The binder covers a patch of loops and strands, with mixed polar and hydrophobic side chains, on a zinc-binding Pro-Ala-Ala-Arg (PAAR) domain protein from an unclassified Duganella, involved in type VI secretion. The binder is an antibody Fv with a heavy chain (HC) and a light chain (LC), each numbered sequentially. All structures and binding effects here are model predictions, and experiments might show something different.

Target sequence: MKNSKGLGVIRLGDQTTHGGKVISGQPSLKALGKTVAVEGDLTMCPQCKGTFPIQVASSDRHHHGKAVAYDGDKAACGARLISSI

Starting binder: VH: QVQLLESGGKLVKPGGSLRLSCAASGFTLSDHEMIWIRQAPGKGLEWISYINADGNQKIYADSLMGRFTISRDNAKNSLYLQMNSLRTEDTAVYYCAREKVLQLGYLPYVFVTDHWGQGTLVTVSS VL: DIVMTQSPLSLPVTPGEPASISCRSSQSLLPHGLKIKVEWYLQKPGQSPQLLIYLNSNRFSGVPDRFSGSGSGTDFTLKISRVEAEDAGVYYCMQFSNGKMTFGGGTKVEIK

In silico complex, binder last:
Amino acid sequence: MKNSKGLGVIRLGDQTTHGGKVISGQPSLKALGKTVAVEGDLTMCPQCKGTFPIQVASSDRHHHGKAVAYDGDKAACGARLISSI
Amino acid sequence: QVQLLESGGKLVKPGGSLRLSCAASGFTLSDHEMIWIRQAPGKGLEWISYINADGNQKIYADSLMGRFTISRDNAKNSLYLQMNSLRTEDTAVYYCAREKVLQLGYLPYVFVTDHWGQGTLVTVSS
Amino acid sequence: DIVMTQSPLSLPVTPGEPASISCRSSQSLLPHGLKIKVEWYLQKPGQSPQLLIYLNSNRFSGVPDRFSGSGSGTDFTLKISRVEAEDAGVYYCMQFSNGKMTFGGGTKVEIK
């Protein structure tokens, strides 16, 4: 699942540029067998030593009113999300 | 048993350079973020620097003004601090310390500094 | 940057008596929804620091239950309900924010 720019969706377990990972997602939405993350889903960050929600500036797709996250979207700590697909 | 052992501390003149080493044993260094902390004689603790597990993210205290470089060699289970343009106020015991993720049932992803080395003394004096 | 100010600087205590150590931050720590990222350390004479309390109030593994941490906003406290001889040393509070650790100036606990 990719957006109009060819960027992959963010899924549970995907990494961040701060060495963190996505730790929550939407159970009813999957891409290639893994749970997809949306705005407000959580990341953990070892650099910032905490848990930080995903912030989506704009998105081609929404799930239950929340923007789906794609490669390059940010967590609240400033880390960028890295899609595994 | 987890151990951290700092070495390389010695007397150096102002303007000099020195490289400190921190040898880890009893655990795999590449699983942990690492920090350097210093303590001037008779003074409190001052955080110096942070390095992530992969070594590609580094943070420094502003007071260092770019004079120190943290690095790691995960294959040798070792952490380093390169200190340049040393000043008398850099005189301190330098500790390496590891960070650990606590996976408590009710506290997701808690980060603590759980183990400190014994320290190595750096003296900067004419 | 946040400054952590400890008091007292020195605290002589009779064994078996309680002790209380204060740490004040220059800014309010931790808004709602997040845990307070305050830690307490003990540096015994001739030793490196050891972790006592993390996230303001949680005892680290192996720390006796006579140690407790509390506080909010700008005011944080470490309490020792019954001081023992092995508790002598310098206690430091620490806060973490913006990728940086900041320590208090230390409180020396002495056993009379």
């Amino acid at each position: 699942m990719k957006n109009s720019k060819g960027l992959g969706v963010i899924r549970l377990g995907d990494q961040t540029t701060h060495g963190g990972k996505v730790i929550s997602g939407q159970p009813s939405l999957k891409a290639l067998g893994k749970t997809v993350a949306v705005e407000g889903d959580l990341t953990m960050c070892p650099q910032c030593k905490g848990t930080f929600p995903i912030q989506v500036a704009s998105s081609d797709r929404h799930h239950h009113g929340k923007a789906v996250a794609y490669d390059g979207d940010k967590a609240a700590c400033g880390a960028r999300l890295i899609s595994s697909i | 048993q987890v151990q951290l052992l700092e070495s390389g501390g010695k007397l150096v003149k102002p303007g000099g350079s020195l490289r400190l080493s921190c040898a880890a044993s009893g655990f795999t260094l590449s699983d942990h973020e690492m920090i350097w902390i210093r303590q001037a004689p008779g003074k409190g603790l001052e955080w110096i620097s942070y390095i992530n597990a992969d070594g590609n993210q580094k943070i420094y205290a502003d007071s260092l003004m770019g004079r120190f470089t943290i690095s790691r060699d995960n294959a040798k289970n070792s952490l380093y601090l390169q200190m340049n343009s040393l000043r008398t106020e850099d005189t301190a015991v330098y500790y390496c310390a590891r960070e650990k993720v606590l996976q408590l049932g009710y506290l997701p992803y808690v980060f603590v500094t759980d183990h400190w080395g014994q320290g190595t003394l750096v003296t900067v004096s004419s | 940057d946040i400054v952590m100010t400890q008091s007292p600087l020195s605290l002589p205590v009779t064994p078996g008596e309680p002790a209380s150590i204060s740490c004040r931050s220059s800014q309010s720590l931790l808004p709602h929804g997040l845990k307070i990222k305050v830690e307490w350390y003990l540096q015994k004479p001739g030793q490196s620091p050891q972790l006592l309390i993390y996230l303001n109030s949680n005892r680290f593994s192996g720390v006796p239950d006579r140690f407790s941490g509390s506080g909010s906003g700008t005011d944080f406290t470490l309490k020792i309900s019954r001081v023992e001889a092995e508790d002598a040393g310098v206690y430091y509070c620490m806060q973490f924010s913006n990728g940086k650790m900041t320590f208090g100036g230390g409180t020396k606990v002495e056993i009379k």

At the outset, HC Tyr109 and HC Phe111 in CDR-H3 lie against target Met44, and HC Glu99 forms a salt bridge with target Lys49. CDR-H2 meets target Thr17, His18 and Gln47, while the LC reaches target Cys48 and Lys49. Each mutant is made from the best design so far, called the template, and compared with it.

Is the HC Phe111Met mutant predicted to bind worse than the template? Yes, worse. The phenylalanine rests against target Met44, Cys45, Pro46 and Lys49, whereas the mutant has no reliable docked position. A flexible methionine may be a poor substitute for the flat ring in this template, though no new contacts are available to check that.

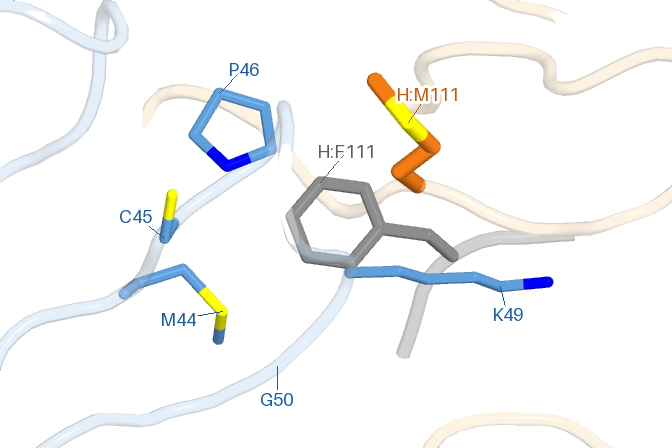
HC Phe111Met is shown by target Met44, Cys45, Pro46 and Lys49, with the old side chain gray, the new one orange and target residues blue. Only one of the repeated predictions is pictured each time, with dashes for its possible hydrogen bonds; the text follows the consensus of the predictions, so the two can differ.

Could HC Tyr109Ser give the binder a tighter hold on the target? No, a looser hold is predicted. The tyrosine covers target Ile23 and Met44, and with serine the binder's placement becomes uncertain. Serine keeps a hydroxyl but is probably too short to shield that hydrophobic pair.

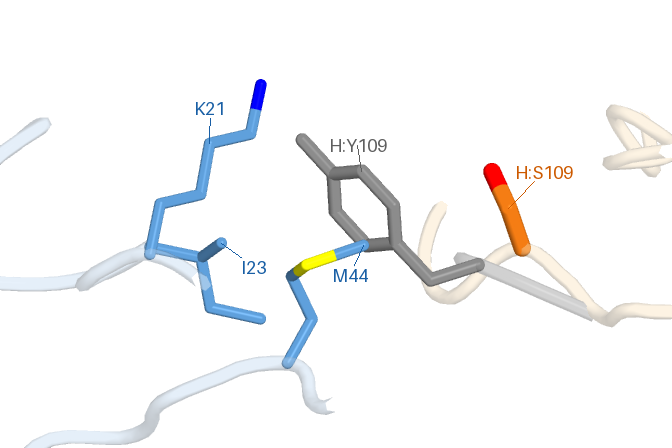
HC Tyr109Ser, laid onto the earlier design's pose, appears near target Lys21, Ile23 and Met44.

What effect does LC Lys37Asn have on affinity? None is discernible in the prediction. Both side chains at this CDR-L1 position hydrogen-bond to the backbone of target Lys49, so a neutral amide appears to serve as well as a charged amine. HC Pro108 also comes to rest on target Thr51, but the template keeps its lysine.

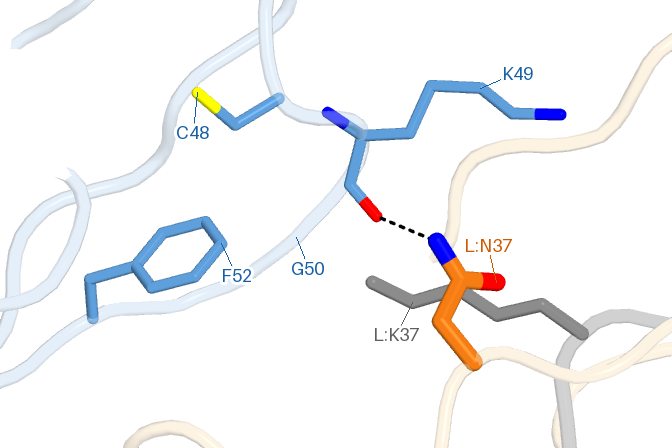
LC Lys37Asn is shown with target Cys48, Lys49, Gly50 and Phe52.

Does HC Phe111Leu reduce binding? Yes, a reduction is predicted. As with methionine, the ring's packing from target Met44 to Lys49 gives way to a complex that cannot be placed with confidence. Hydrophobicity alone seems insufficient here, at least in this template.

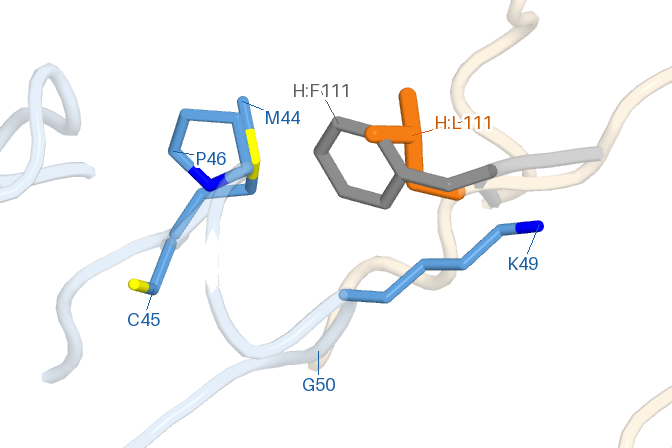
HC Phe111Leu is shown with target Met44, Cys45, Pro46 and Lys49.

If you tried HC Tyr109Ala, what outcome would you anticipate? A decline in predicted binding. Alanine removes the ring that lies on target Ile23 and Met44, and again no dependable pose emerges. Since a polar and a nonpolar small residue both fall short, the missing bulk is the likelier cause. The starting design remains the template.

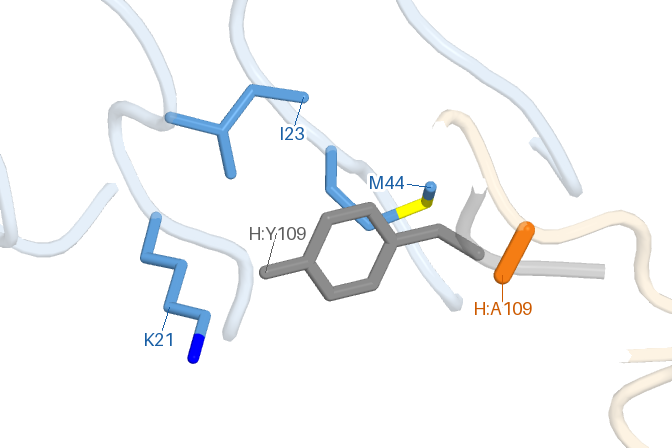
HC Tyr109Ala is shown near target Lys21, Ile23 and Met44.

How would you describe the impact of HC Pro108Tyr on binding? Strongly positive, according to the prediction. The proline in CDR-H3 makes no lasting contact with the target, while the tyrosine leans on target Thr51. HC Phe111 also gains a backbone-to-backbone hydrogen bond with target Lys49. The benefit could come from the new ring or from removing proline, which restricts the backbone and cannot donate a hydrogen bond. This mutant becomes the template.

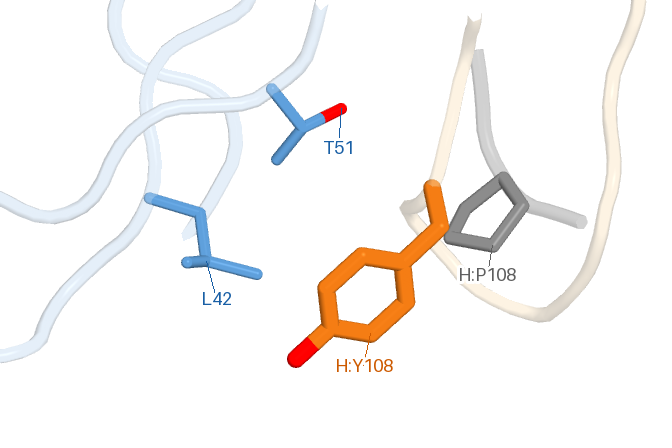
HC Pro108Tyr is shown by target Leu42 and Thr51, with the old binder laid onto the new pose.

Is the HC Tyr108Asn mutant worse at binding than the template? No, they are predicted to be comparable. Asparagine only grazes target Thr51, and LC Leu34 replaces LC His32 against target Phe52. Because the ring can go at no evident cost, the earlier gain probably owes more to freeing the loop from proline than to tyrosine's packing. Tyrosine stays in the template.

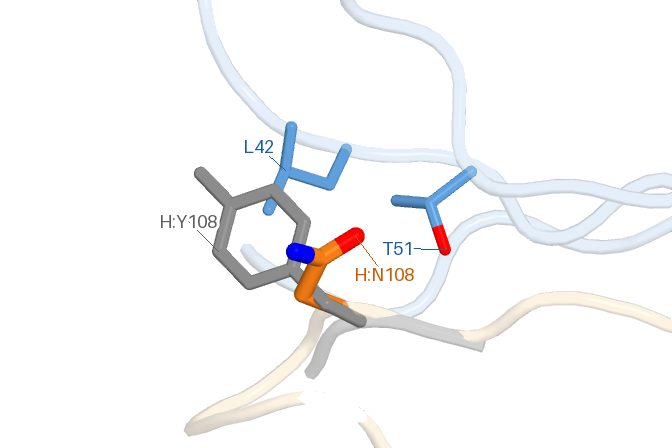
HC Tyr108Asn is shown with target Leu42 and Thr51.

Could HC Glu33Ile tighten the binder's hold? No, the predicted hold is far looser. Either residue at this CDR-H1 position touches target Pro46, and the mutant even adds packing of HC Glu99 on target Lys49 and LC Phe96 on target Gln47. The contacts do not explain the loss. Possibly the negative charge suits a surface that carries Lys49, or the branched isoleucine disturbs neighboring loops.

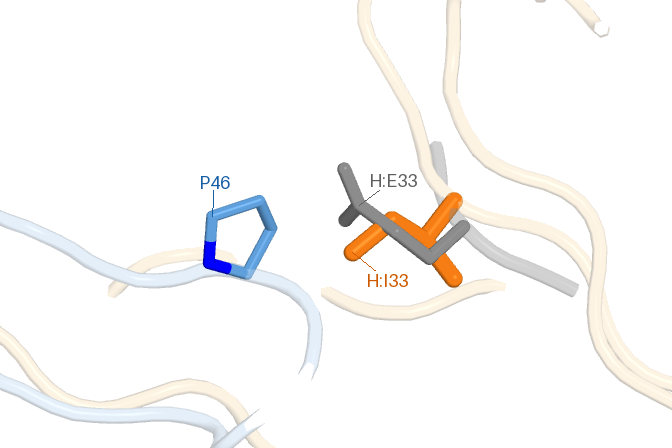
HC Glu33Ile is shown beside target Pro46.

How does HC Tyr109His affect affinity? Predicted affinity falls sharply. Histidine still meets target Met44 and keeps the backbone hydrogen bonding to target Thr51, even adding a bond between the two backbones. However, it loses target Ile23, and HC Tyr50 loses its hydrogen bond to the backbone of target Gln47. The smaller, more polar ring seems unable to span the hydrophobic patch.

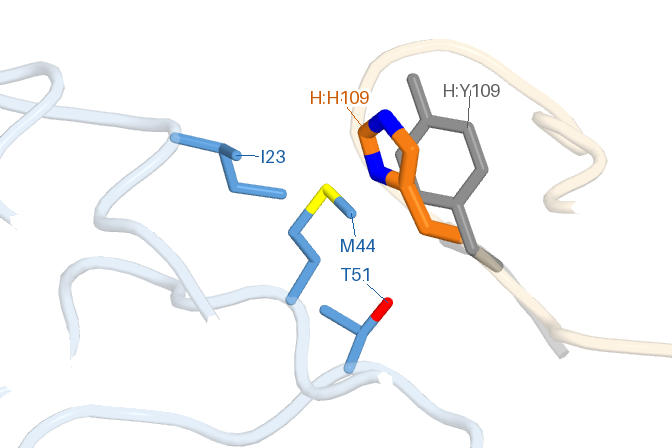
HC Tyr109His is shown with target Ile23, Met44 and Thr51.

Does HC Tyr109Leu reduce binding? Yes, it lowers predicted binding. Like histidine, leucine retains target Met44 and bonds through its backbone to target Thr51, but no longer reaches target Ile23. Its nonpolar character may explain why the penalty is milder. All the replacements tried here suggest that tyrosine's reach matters, and it is retained.

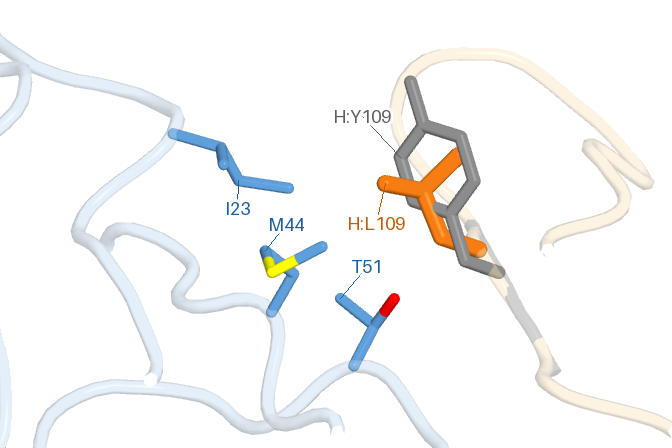
HC Tyr109Leu is shown with target Ile23, Met44 and Thr51.

What would you expect from HC Ile59Met? Essentially no change in predicted binding. Both side chains at this CDR-H2 position lie against target Gln47, which seems to accept either a branched or a linear nonpolar neighbor. LC His32 slips off target Phe52 with no apparent penalty. The template keeps isoleucine.

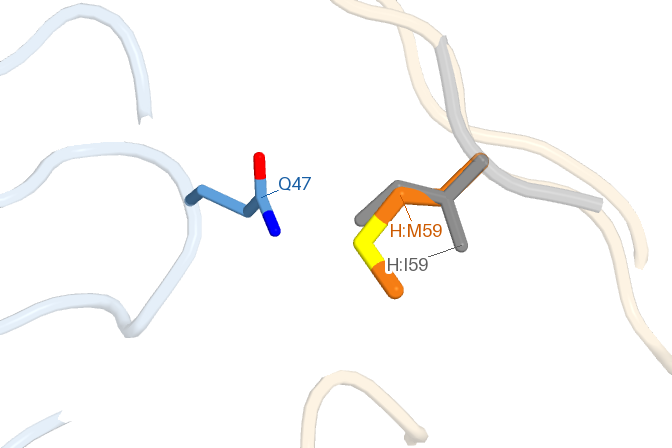
HC Ile59Met is shown beside target Gln47.

What impact does HC Phe111Ala have on binding? A negligible one, the prediction suggests. Alanine gives up target Met44 and Pro46 but still touches target Lys49 and keeps the backbone hydrogen bond to it. HC Val101 moves against Met44, perhaps compensating. Methionine and leucine were tried before HC Pro108Tyr brought in that bond, so the ring may matter less once the backbone is anchored. Side chain and template both differ, however, so this remains an inference. Phenylalanine stays.

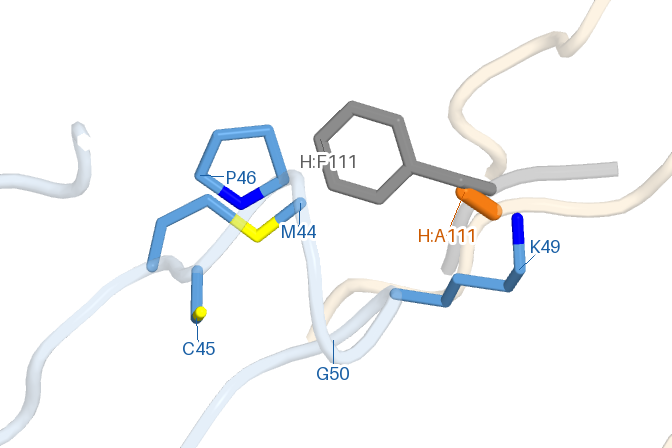
HC Phe111Ala is shown with target Met44, Cys45, Pro46 and Lys49.

Does the HC Leu107Met mutant bind worse than the template? No, the two are comparable in the prediction. Leucine at this CDR-H3 position sits on target Ile23 and Leu42, while methionine keeps Ile23 and trades Leu42 for target Ser24. The exchange looks even, and leucine is kept.

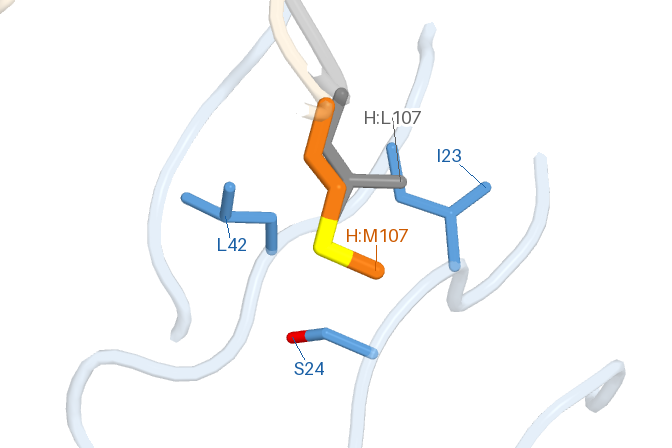
HC Leu107Met is shown with target Ile23, Ser24 and Leu42.

Could LC His32Gly give the binder a tighter hold? Yes, a tighter hold is predicted. The histidine in CDR-L1 touches target Phe52 and Cys77 and hydrogen-bonds to the backbone of target Ala76, whereas glycine makes no stable contact. LC Leu34 takes over at Phe52, and LC Lys37 stops packing against target Lys49. These contacts alone hardly account for a gain, but glycine may let the loop settle with less strain while leucine covers the aromatic ring. This mutant becomes the template.

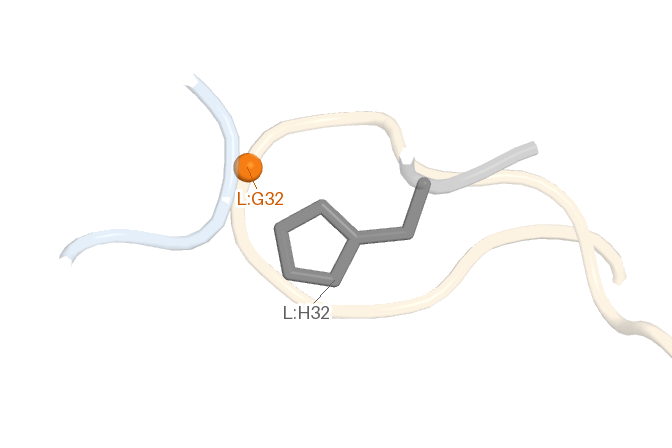
LC His32Gly is shown with the old binder laid onto the new pose and no target residue close enough to be drawn.

What does HC Val112Thr do to affinity? Predicted affinity decreases. The valine in CDR-H3 has no consistent target contact, and threonine merely brushes target Lys49, while LC Leu34 gains target Cys77. Nothing in those contacts explains the decline. Valine may support the loop from within, where swapping a methyl for a hydroxyl could be costly, and it remains in the template.

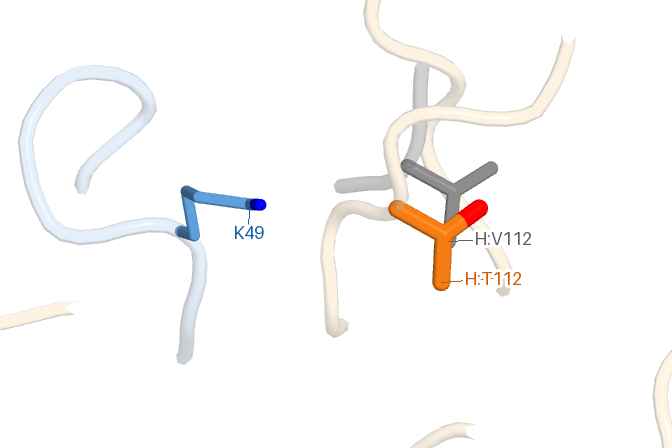
HC Val112Thr is shown near target Lys49.

Does LC Asn98Pro reduce binding? No, it increases predicted binding. The asparagine in CDR-L3 scarcely reaches target Gln47, while proline nestles against target His18 and Cys48. Its neighbor LC Gly99 gains a backbone-to-backbone hydrogen bond with Gln47, and LC Leu34 picks up target Cys77, although HC Gln57 stops packing on His18. Proline probably supplies a compact nonpolar surface and holds this loop in a suitable shape. The mutation is carried forward.

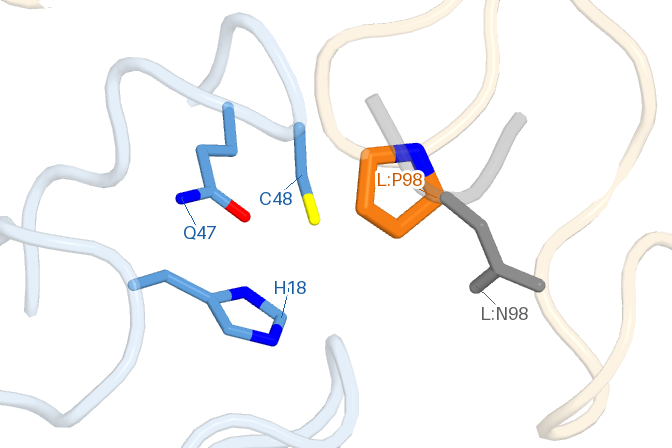
LC Asn98Pro is shown with target His18, Gln47 and Cys48.

The best design overall combines HC Pro108Tyr, LC His32Gly and LC Asn98Pro. It is predicted to bind far better than the starting binder, and its interface is modelled with confidence.

Final binder: VH: QVQLLESGGKLVKPGGSLRLSCAASGFTLSDHEMIWIRQAPGKGLEWISYINADGNQKIYADSLMGRFTISRDNAKNSLYLQMNSLRTEDTAVYYCAREKVLQLGYLYYVFVTDHWGQGTLVTVSS VL: DIVMTQSPLSLPVTPGEPASISCRSSQSLLPGGLKIKVEWYLQKPGQSPQLLIYLNSNRFSGVPDRFSGSGSGTDFTLKISRVEAEDAGVYYCMQFSPGKMTFGGGTKVEIK

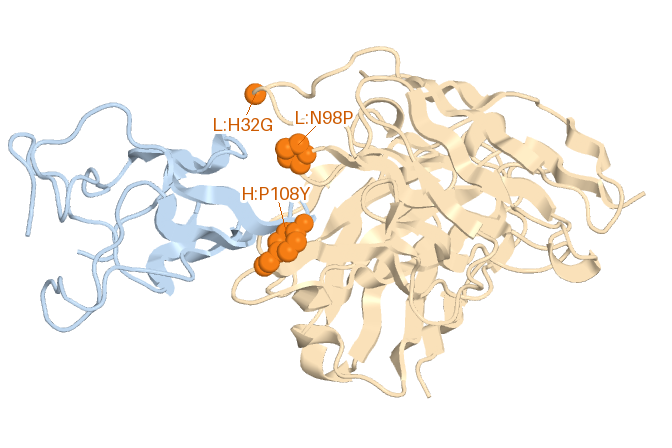
The whole final complex shows the target in pale blue, the binder in pale orange and the side chains that differ from the start as orange spheres.

For this target, the predictions favor a binder built around the stretch from Met44 to Phe52. Target Lys49 is met by acidic side chains at HC Glu99 and LC Glu39, a hydrogen bond from HC Thr113 and packing from LC Phe96, though none of these is tested by mutation. The hydrophobic patch at target Ile23 and Met44 favors a large aromatic residue, HC Tyr109, with leucine or methionine beside it at HC 107. HC Phe111 covers Met44 through Pro46, although its ring appears dispensable in the improved template.

The predictions also favor loop shapes that pair binder backbone with target backbone at Gln47, Lys49 and Thr51. That means tyrosine or asparagine in place of proline at HC 108, but proline at LC 98. Glycine is favored at LC 32, leaving LC Leu34 to cover target Phe52 and Cys77. HC 59 and LC 37 tolerate the alternatives tried.

The changes to avoid, on these predictions, are smaller side chains at HC 109, isoleucine in place of HC Glu33 and threonine in place of HC Val112, along with methionine or leucine at HC 111, at least in the starting loop.